Nanobody mutations against a Streptomyces acyl carrier protein

The starting design is a nanobody modelled against one face of an acyl carrier protein from Streptomyces.

Target: MTTVLDRVTQILVSHLGVDEGQVTPDTGFKELGMDSLDLVEIIIRFEEEFASEADSGDEFEITDDQARKITTVDDAVTYLKSRGIQDR

Starting design: QVQLVESGGGSVQAGGSLRLSCAASGVGNRLDAMGWFRQAPGKQREFVAAIIWSPGTTYYADSVKGRFTITRDNAKNTMYLQMDSLKPEDTAVYYCNALLPVGDLDVTRYWGQGTQVTVSS

Backbone model:
């Protein structure tokens, strides 16, 4: 079973080069050393990874407003689950 | 003012090729990423490809890997999508977009008007 948290964690570990132990649900993206370019790339990586699993609707993209509300790892997981992406 | 202008759409038979262009203006040195989404009639807009402007890292949807290639011309702030081995399922309006980070962990996304790609059997 691979959880949404696991998948988000692996994206962060892969992109930022951080240790898995540094990534917890309460961890802030600033605390991981992300800059604005990292944020842009992580947004694109999430869109690539998760879009096909999202609830039906007009579109799946991470909007500017949503990105501003996502400050911790758990915020990202919660948002993805709110779009219908599930642990499996 | 940031503007994105797509071109290169058209009609082609299955197995053919097309090359899309998207020129960004008004971005200065702030252009961090560009990408393509597409939307077929009655379907959700879906991710196709993206490129991080520096160092040029590329991402592709599974459905287009090995057939589509995204590239850039830094001097012209222009992104290209080479589409080879086209299939009828690639028929859609293709939208260029650009992401520009603004401030601390904040981004702004701009969209083009779309260009139609039609692939017939």
């Amino acid at each position: 079973m691979t959880t949404v948290l696991d998948r988000v964690t692996q994206i962060l570990v892969s992109h930022l080069g951080v240790d898995e132990g540094q990534v917890t649900p309460d961890t802030g993206f600033k605390e991981l050393g992300m800059d604005s370019l990292d944020l842009v790339e992580i947004i694109i990586r999430f869109e690539e990874e998760f879009a096909s699993e999202a609830d039906s609707g007009d579109e799946f993209e991470i909007t500017d407003d949503q990105a501003r509300k996502i400050t911790t790892v758990d915020d990202a997981v919660t948002y993805l689950k709110s779009r219908g992406i599930q642990d499996r | 003012q940031v503007q994105l202008v797509e071109s290169g759409g058209g009609s082609v038979q299955a197995g053919g090729s097309l090359r899309l262009s998207c020129a960004a203006s008004g971005v200065g040195n702030r252009l961090d990423a560009m990408g393509w989404f597409r939307q077929a009639p009655g379907k959700q807009r879906e991710f196709v490809a993206a490129i991080i402007w520096s160092p040029g890292t590329t991402y592709y949807a599974d459905s287009v890997k090995g057939r589509f290639t995204i590239t850039r011309d830094n001097a012209k702030n222009t992104m290209y999508l080479q589409m080879d081995s086209l299939k009828p399922e690639d028929t859609a309006v293709y939208y260029c977009n650009a992401l520009l980070p603004v401030g601390d962990l904040d981004v702004t996304r701009y969209w083009g008007q779309g260009t139609q790609v039609t692939v017939s059997s």

Numbering is sequential along each chain, not by an antibody scheme. All structures and binding outcomes here come from computational prediction, not measurement.

The binder's CDR2 lies against the target helix carrying V40, E41, I44 and E48. Its CDR3 reaches from the target's K30 and M34, across V40, to E61, D64 and R68. CDR1 touches target L37, and framework residues meet target E48, D58, E59 and E61. Each variant is made from the working design, the best so far, and compared with it.

Problem 1. Is P101N bad news for binding? Solution. Yes, predicted binding suffers. P101 in CDR3 only grazes target S36, and the variant cannot be placed reliably on the target. So faint a contact explains little; proline's rigid ring may instead hold the loop in shape.

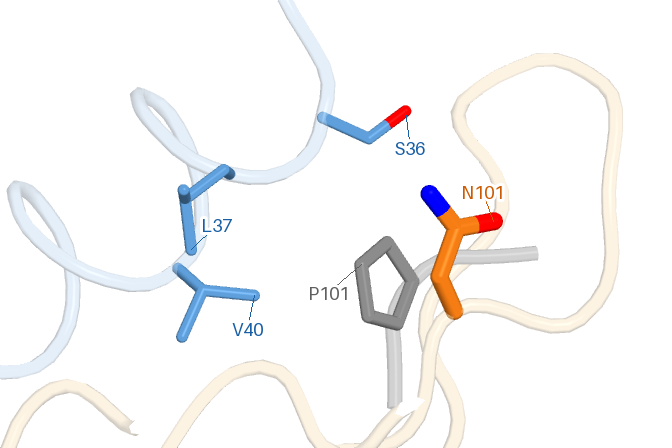
P101N laid onto the earlier pose near target S36, L37 and V40, with the old side chain gray, the new one orange and target residues blue. In every panel, a dashed line is a polar contact in that particular model; the text follows the consensus of the predictions, so the two can differ.

Problem 2. Predict the consequence of D106L with R109Y for target engagement. Solution. Probably weaker engagement, with no dependable pose. In the working design's CDR3, D106 forms a salt bridge with target R68, and R109 with target E47 and E61. Neither replacement is charged, but the blame cannot be divided between them.

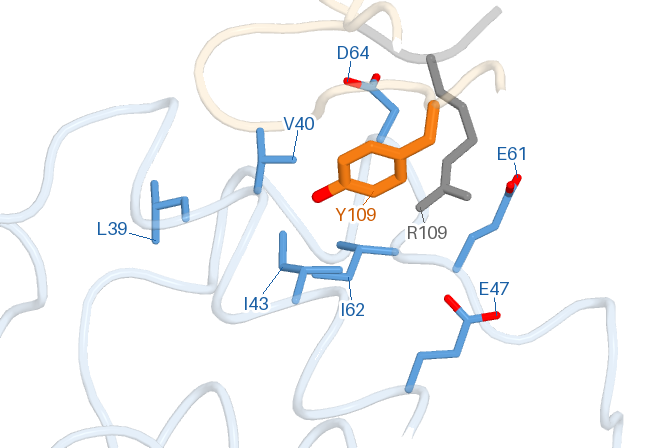
R109Y with target residues including E47, E61 and D64.

Problem 3. True or false: with D106E, the binder binds less well than the working design. Solution. False; it is predicted to bind about as well. The longer acid keeps the salt bridge to target R68. Binder R109 loses its bridge to target E61 at no evident cost. D106 stays.

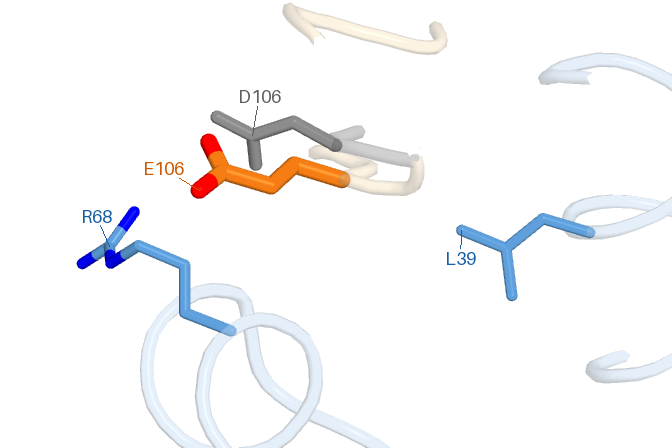
D106E with target L39 and R68.

Problem 4. How does the I52E variant stack up against the working design? Solution. Behind it in predicted binding. I52 in CDR2 rests against target E41, while the variant finds no reliable pose. Setting one acid beside another plausibly causes repulsion.

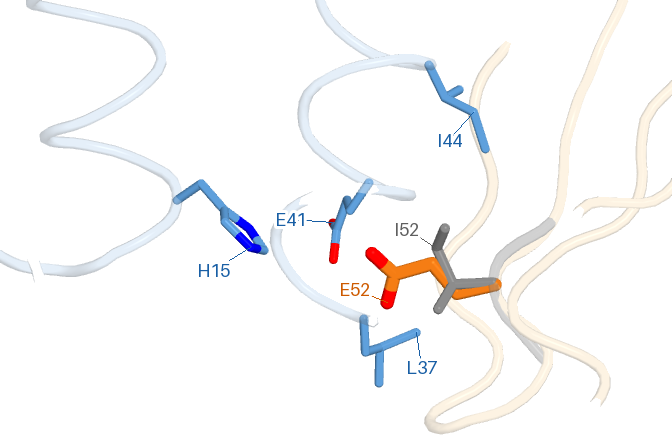
I52E laid onto the earlier pose near target H15, L37, E41 and I44.

Problem 5. Would L99T change how the binder binds? Solution. Yes, it is expected to bind more weakly. L99 in CDR3 covers target V40 and I44; with threonine, the pose becomes uncertain. A shorter, partly polar side chain probably covers this hydrophobic patch poorly.

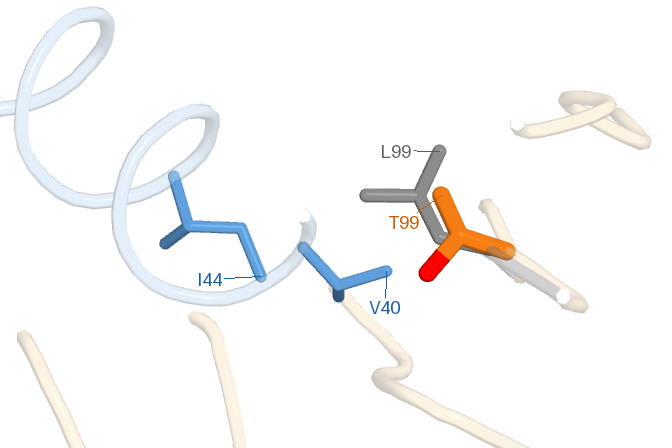
L99T laid onto the earlier pose near target V40 and I44.

Problem 6. Is L99F bad news for binding? Solution. No, predicted binding rises greatly. Phenylalanine meets the same target V40 and I44, presumably covering them more fully. Binder F37 gains contact with target E47, and binder V107 gains contact with target D64 and a backbone hydrogen bond to R68, although the R109 bridge to target E61 goes. L99F joins the working design.

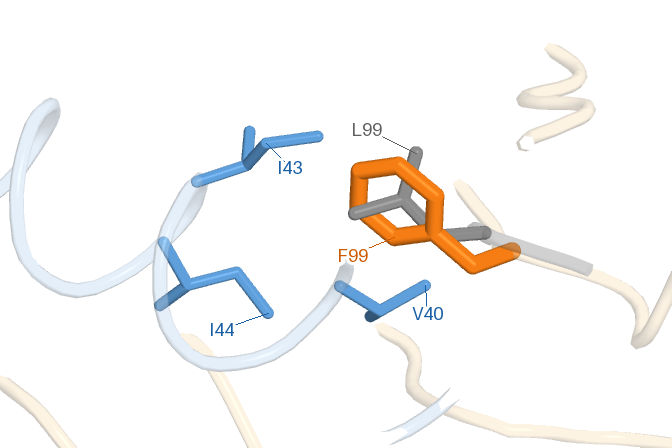
L99F with target V40, I43 and I44.

Problem 7. Predict the consequence of Y59E with L105F. Solution. Probably weaker engagement. Y59 in CDR2 hydrogen-bonds to target E41 and lies along I44, R45 and E48. Glutamate keeps only the I44 contact and brings its charge near E48. In CDR3, F105 retains leucine's contacts with target F29, K30, M34 and L39, adding D35. Y59E looks the likelier culprit, but is not tested alone.

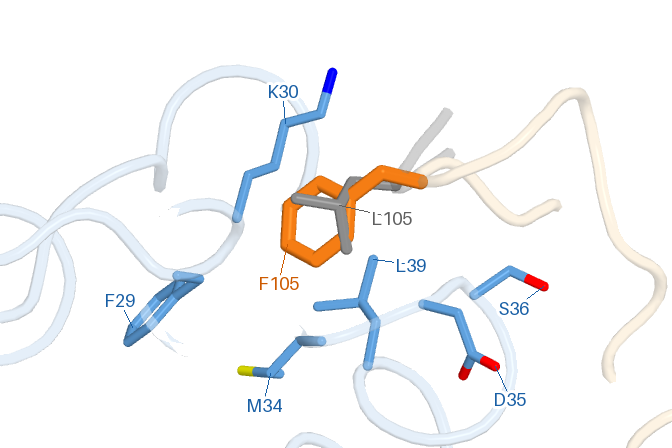
L105F with target F29, K30, M34, D35, S36 and L39.

Problem 8. True or false: I52S with T57V binds less well than the working design. Solution. True, according to the prediction. Both mutations lie in CDR2. Serine only brushes target E41, where isoleucine sat firmly, and valine loses threonine's faint touch on that residue. Reduced coverage of E41 may be responsible, though the two effects cannot be separated.

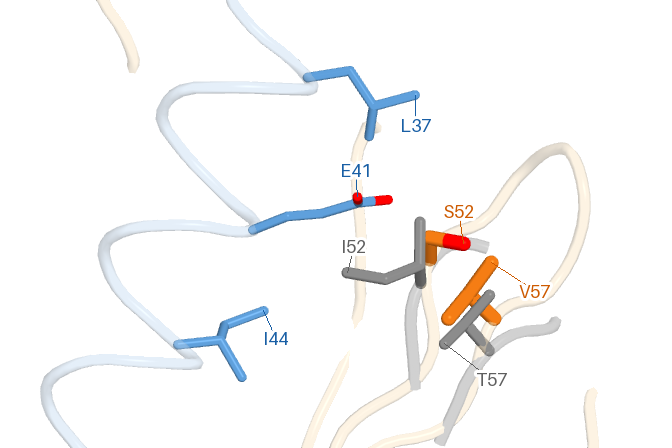
I52S and T57V with target L37, E41 and I44.

Problem 9. How does D106E stack up now that the working design carries F99? Solution. Roughly level in predicted binding. The salt bridge to target R68 survives, while binder V107 loses its backbone hydrogen bond there and gains contact with target V40. Either acid appears to serve, and D106 stays.

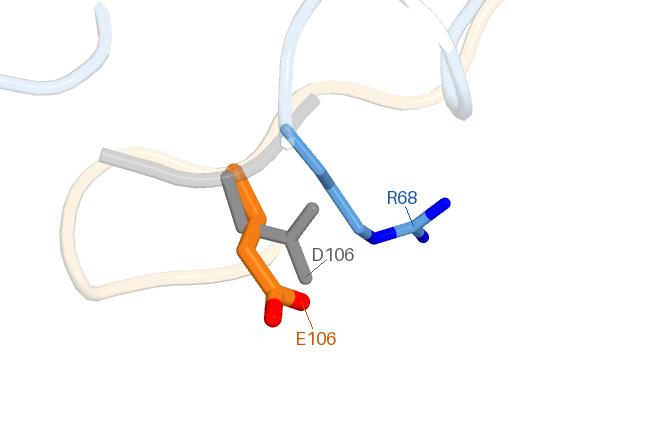
D106E with target R68.

Problem 10. Would Y59R change how the binder binds? Solution. Yes, modelled binding is weaker. Arginine makes a salt bridge with target E48, but approaches the like-charged target R45 and gives up tyrosine's contacts with E41 and I44. With both charges present on the target here, a neutral aromatic ring seems to fit better than either arginine or glutamate.

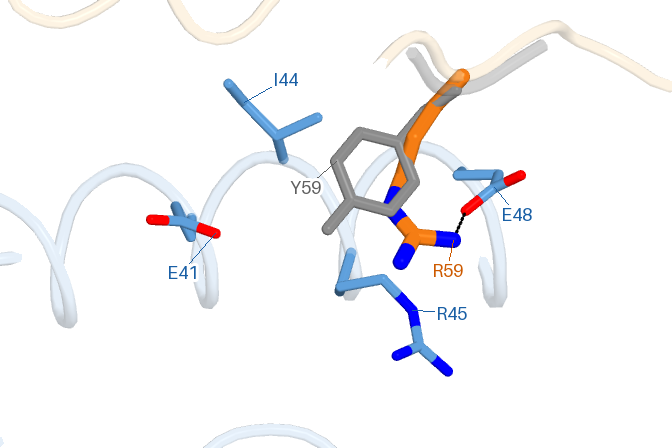
Y59R with target E41, I44, R45 and E48.

Problem 11. Is T57K bad news for binding? Solution. No, the predicted effect is neutral. Threonine hardly reaches target E41, and lysine makes no lasting contact despite its complementary charge. Position 57 appears peripheral, and T57 stays.

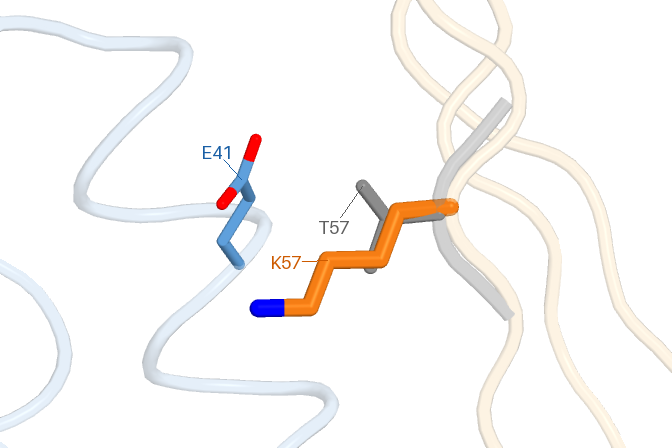
T57K with target E41.

Problem 12. Predict the consequence of D106N. Solution. Probably no change in engagement. Asparagine replaces the salt bridge to target R68 with a hydrogen bond, suggesting that a polar partner suffices without a charge. D106 stays.

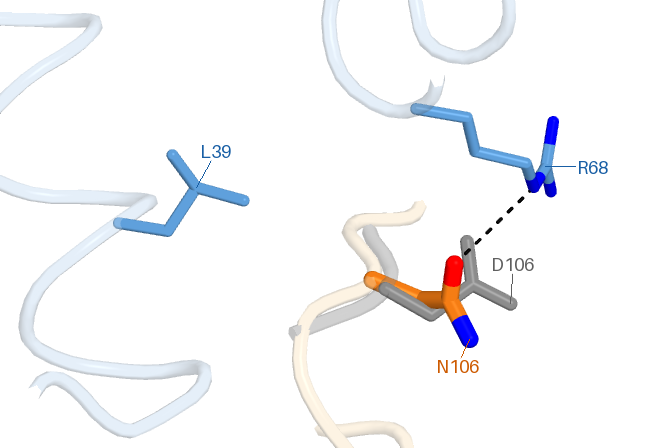
D106N with target L39 and R68.

Problem 13. True or false: D32L with V107F binds less well than the working design. Solution. False; it is predicted to bind better. In CDR1, aspartate touches target L37, whereas leucine also reaches S36 and V40. In CDR3, F107 keeps valine's contacts with target L39 and I43, loses D64 and adds V40 and A67. Binder G103 and D104 gain backbone hydrogen bonds to target S36, while binder L105 leaves M34 and L39. Broader hydrophobic coverage is a likely explanation, with neither mutation isolated. Both join the working design.

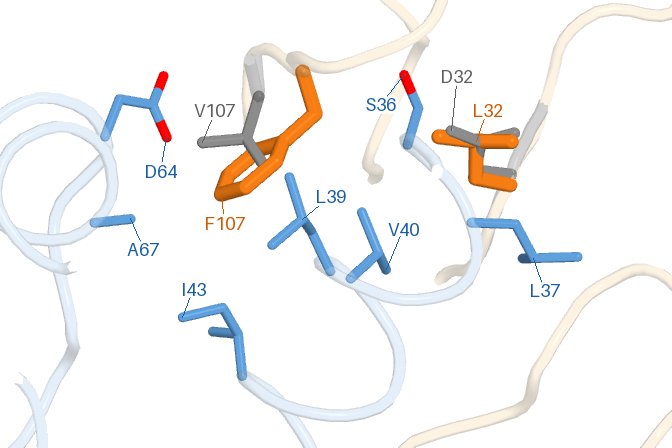
V107F and D32L with target residues including L37, L39, V40, I43 and A67.

Problem 14. How does A50T with R109H stack up against the working design? Solution. Far behind it in predicted binding. T50 in CDR2 touches target I44, as alanine does. H109 adds contacts with target D64 but loses arginine's salt bridge to E47. The shorter, mostly neutral histidine may suit this acidic patch poorly, although crowding by threonine could also contribute.

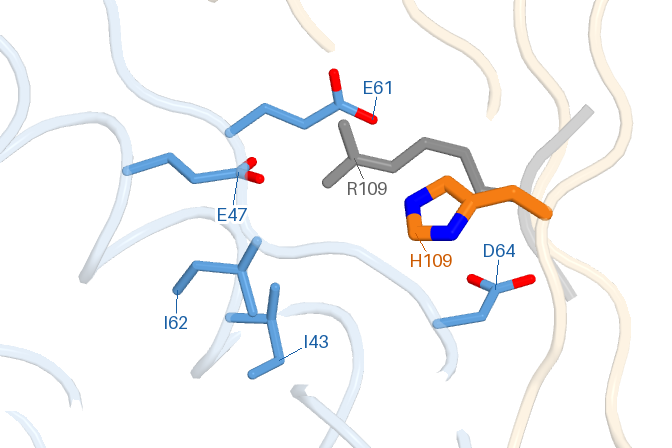
R109H with target I43, E47, E61, I62 and D64.

Problem 15. Would F99I change how the binder binds? Solution. Yes, it is expected to bind much more weakly. F99 by now touches target V40, I43 and I44, and isoleucine misses I43. Binder F37 also loses target E47, and binder D104 its hydrogen bonds to S36. Taken with leucine and threonine, this suggests the site wants a broad ring as well as hydrophobicity.

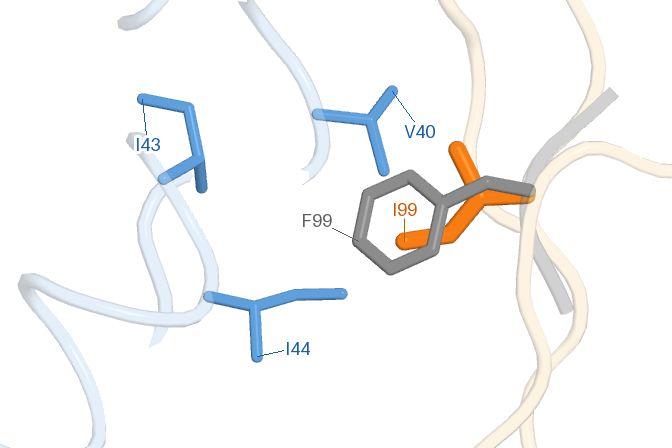
F99I with target V40, I43 and I44.

Problem 16. Is L105R with R109T bad news for binding? Solution. Yes, predicted binding suffers badly, and no trustworthy pose emerges. L105 lies against target K30, which could repel an arginine, and threonine cannot replace R109's salt bridge to target E47. Either mutation or both may be responsible.

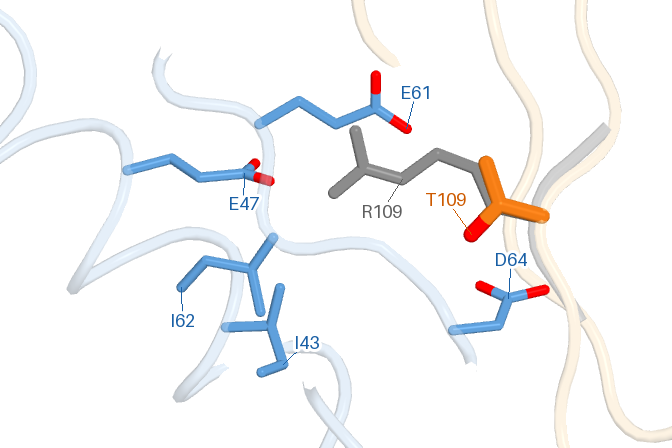
R109T laid onto the earlier pose near target residues including E47, E61 and D64.

Problem 17. Predict the consequence of L32F. Solution. Probably weaker engagement. Phenylalanine touches the same target S36, L37 and V40 as leucine, so these contacts do not explain the drop. Backbone hydrogen bonds from binder D104 to target S36 and binder F107 to target R68 disappear, while D104 gains a salt bridge to target K30. The bulkier ring may displace CDR3.

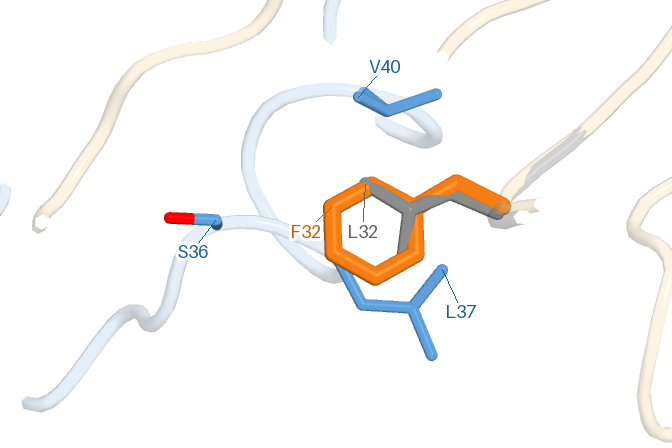
L32F with target S36, L37 and V40.

Problem 18. True or false: with T108G, the binder binds less well than the working design. Solution. False; predicted binding improves. Threonine skims target D64 and R68, and glycine only D64. Binder L105 gains target F29, M34 and D35, while binder D104 loses its hydrogen bonds to S36. Glycine may let CDR3 settle better, though contacts alone do not establish why. T108G is kept.

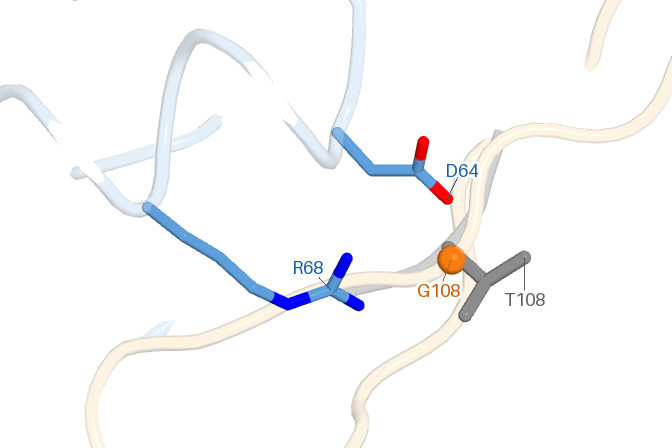
T108G with target D64 and R68.

The best design overall carries D32L, L99F, V107F and T108G. It has a confidently modelled interface and is predicted to bind far better than the start.

Final design: QVQLVESGGGSVQAGGSLRLSCAASGVGNRLLAMGWFRQAPGKQREFVAAIIWSPGTTYYADSVKGRFTITRDNAKNTMYLQMDSLKPEDTAVYYCNAFLPVGDLDFGRYWGQGTQVTVSS

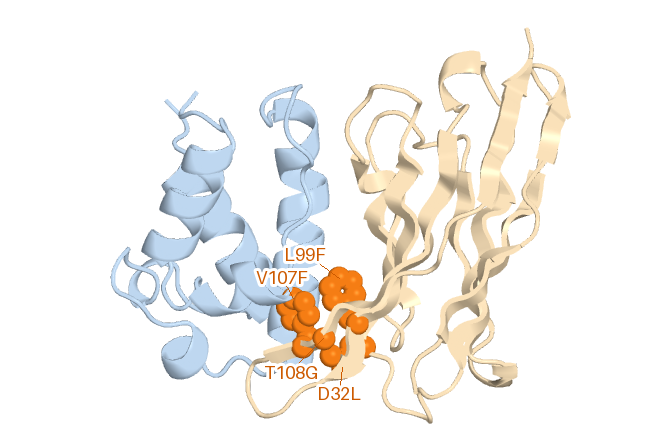
The final complex, target pale blue and binder pale orange, with side chains that differ from the start as orange spheres.

The predictions favor a binder that covers the target's hydrophobic stretch of L37, L39, V40, I43 and I44. The clearest preference is phenylalanine at binder position 99, over leucine, isoleucine or threonine. L32 and F107, gained together, extend that coverage, but a ring at 32 does worse. In CDR3, the predictions also favor proline at 101 and glycine at 108, perhaps for loop shape.

Around this core, they favor binder I52 against target E41, Y59 along target I44 to E48, L105 beside target K30 and M34, and R109 facing target E47 and E61. The evidence for L105 and R109 comes only from paired mutations. Position 106 accepts aspartate, glutamate or asparagine opposite target R68, and 57 tolerates lysine. The changes to avoid, by these predictions, are shrinking 99, putting an acid at 52, charging 59 and, less certainly, removing the arginine at 109.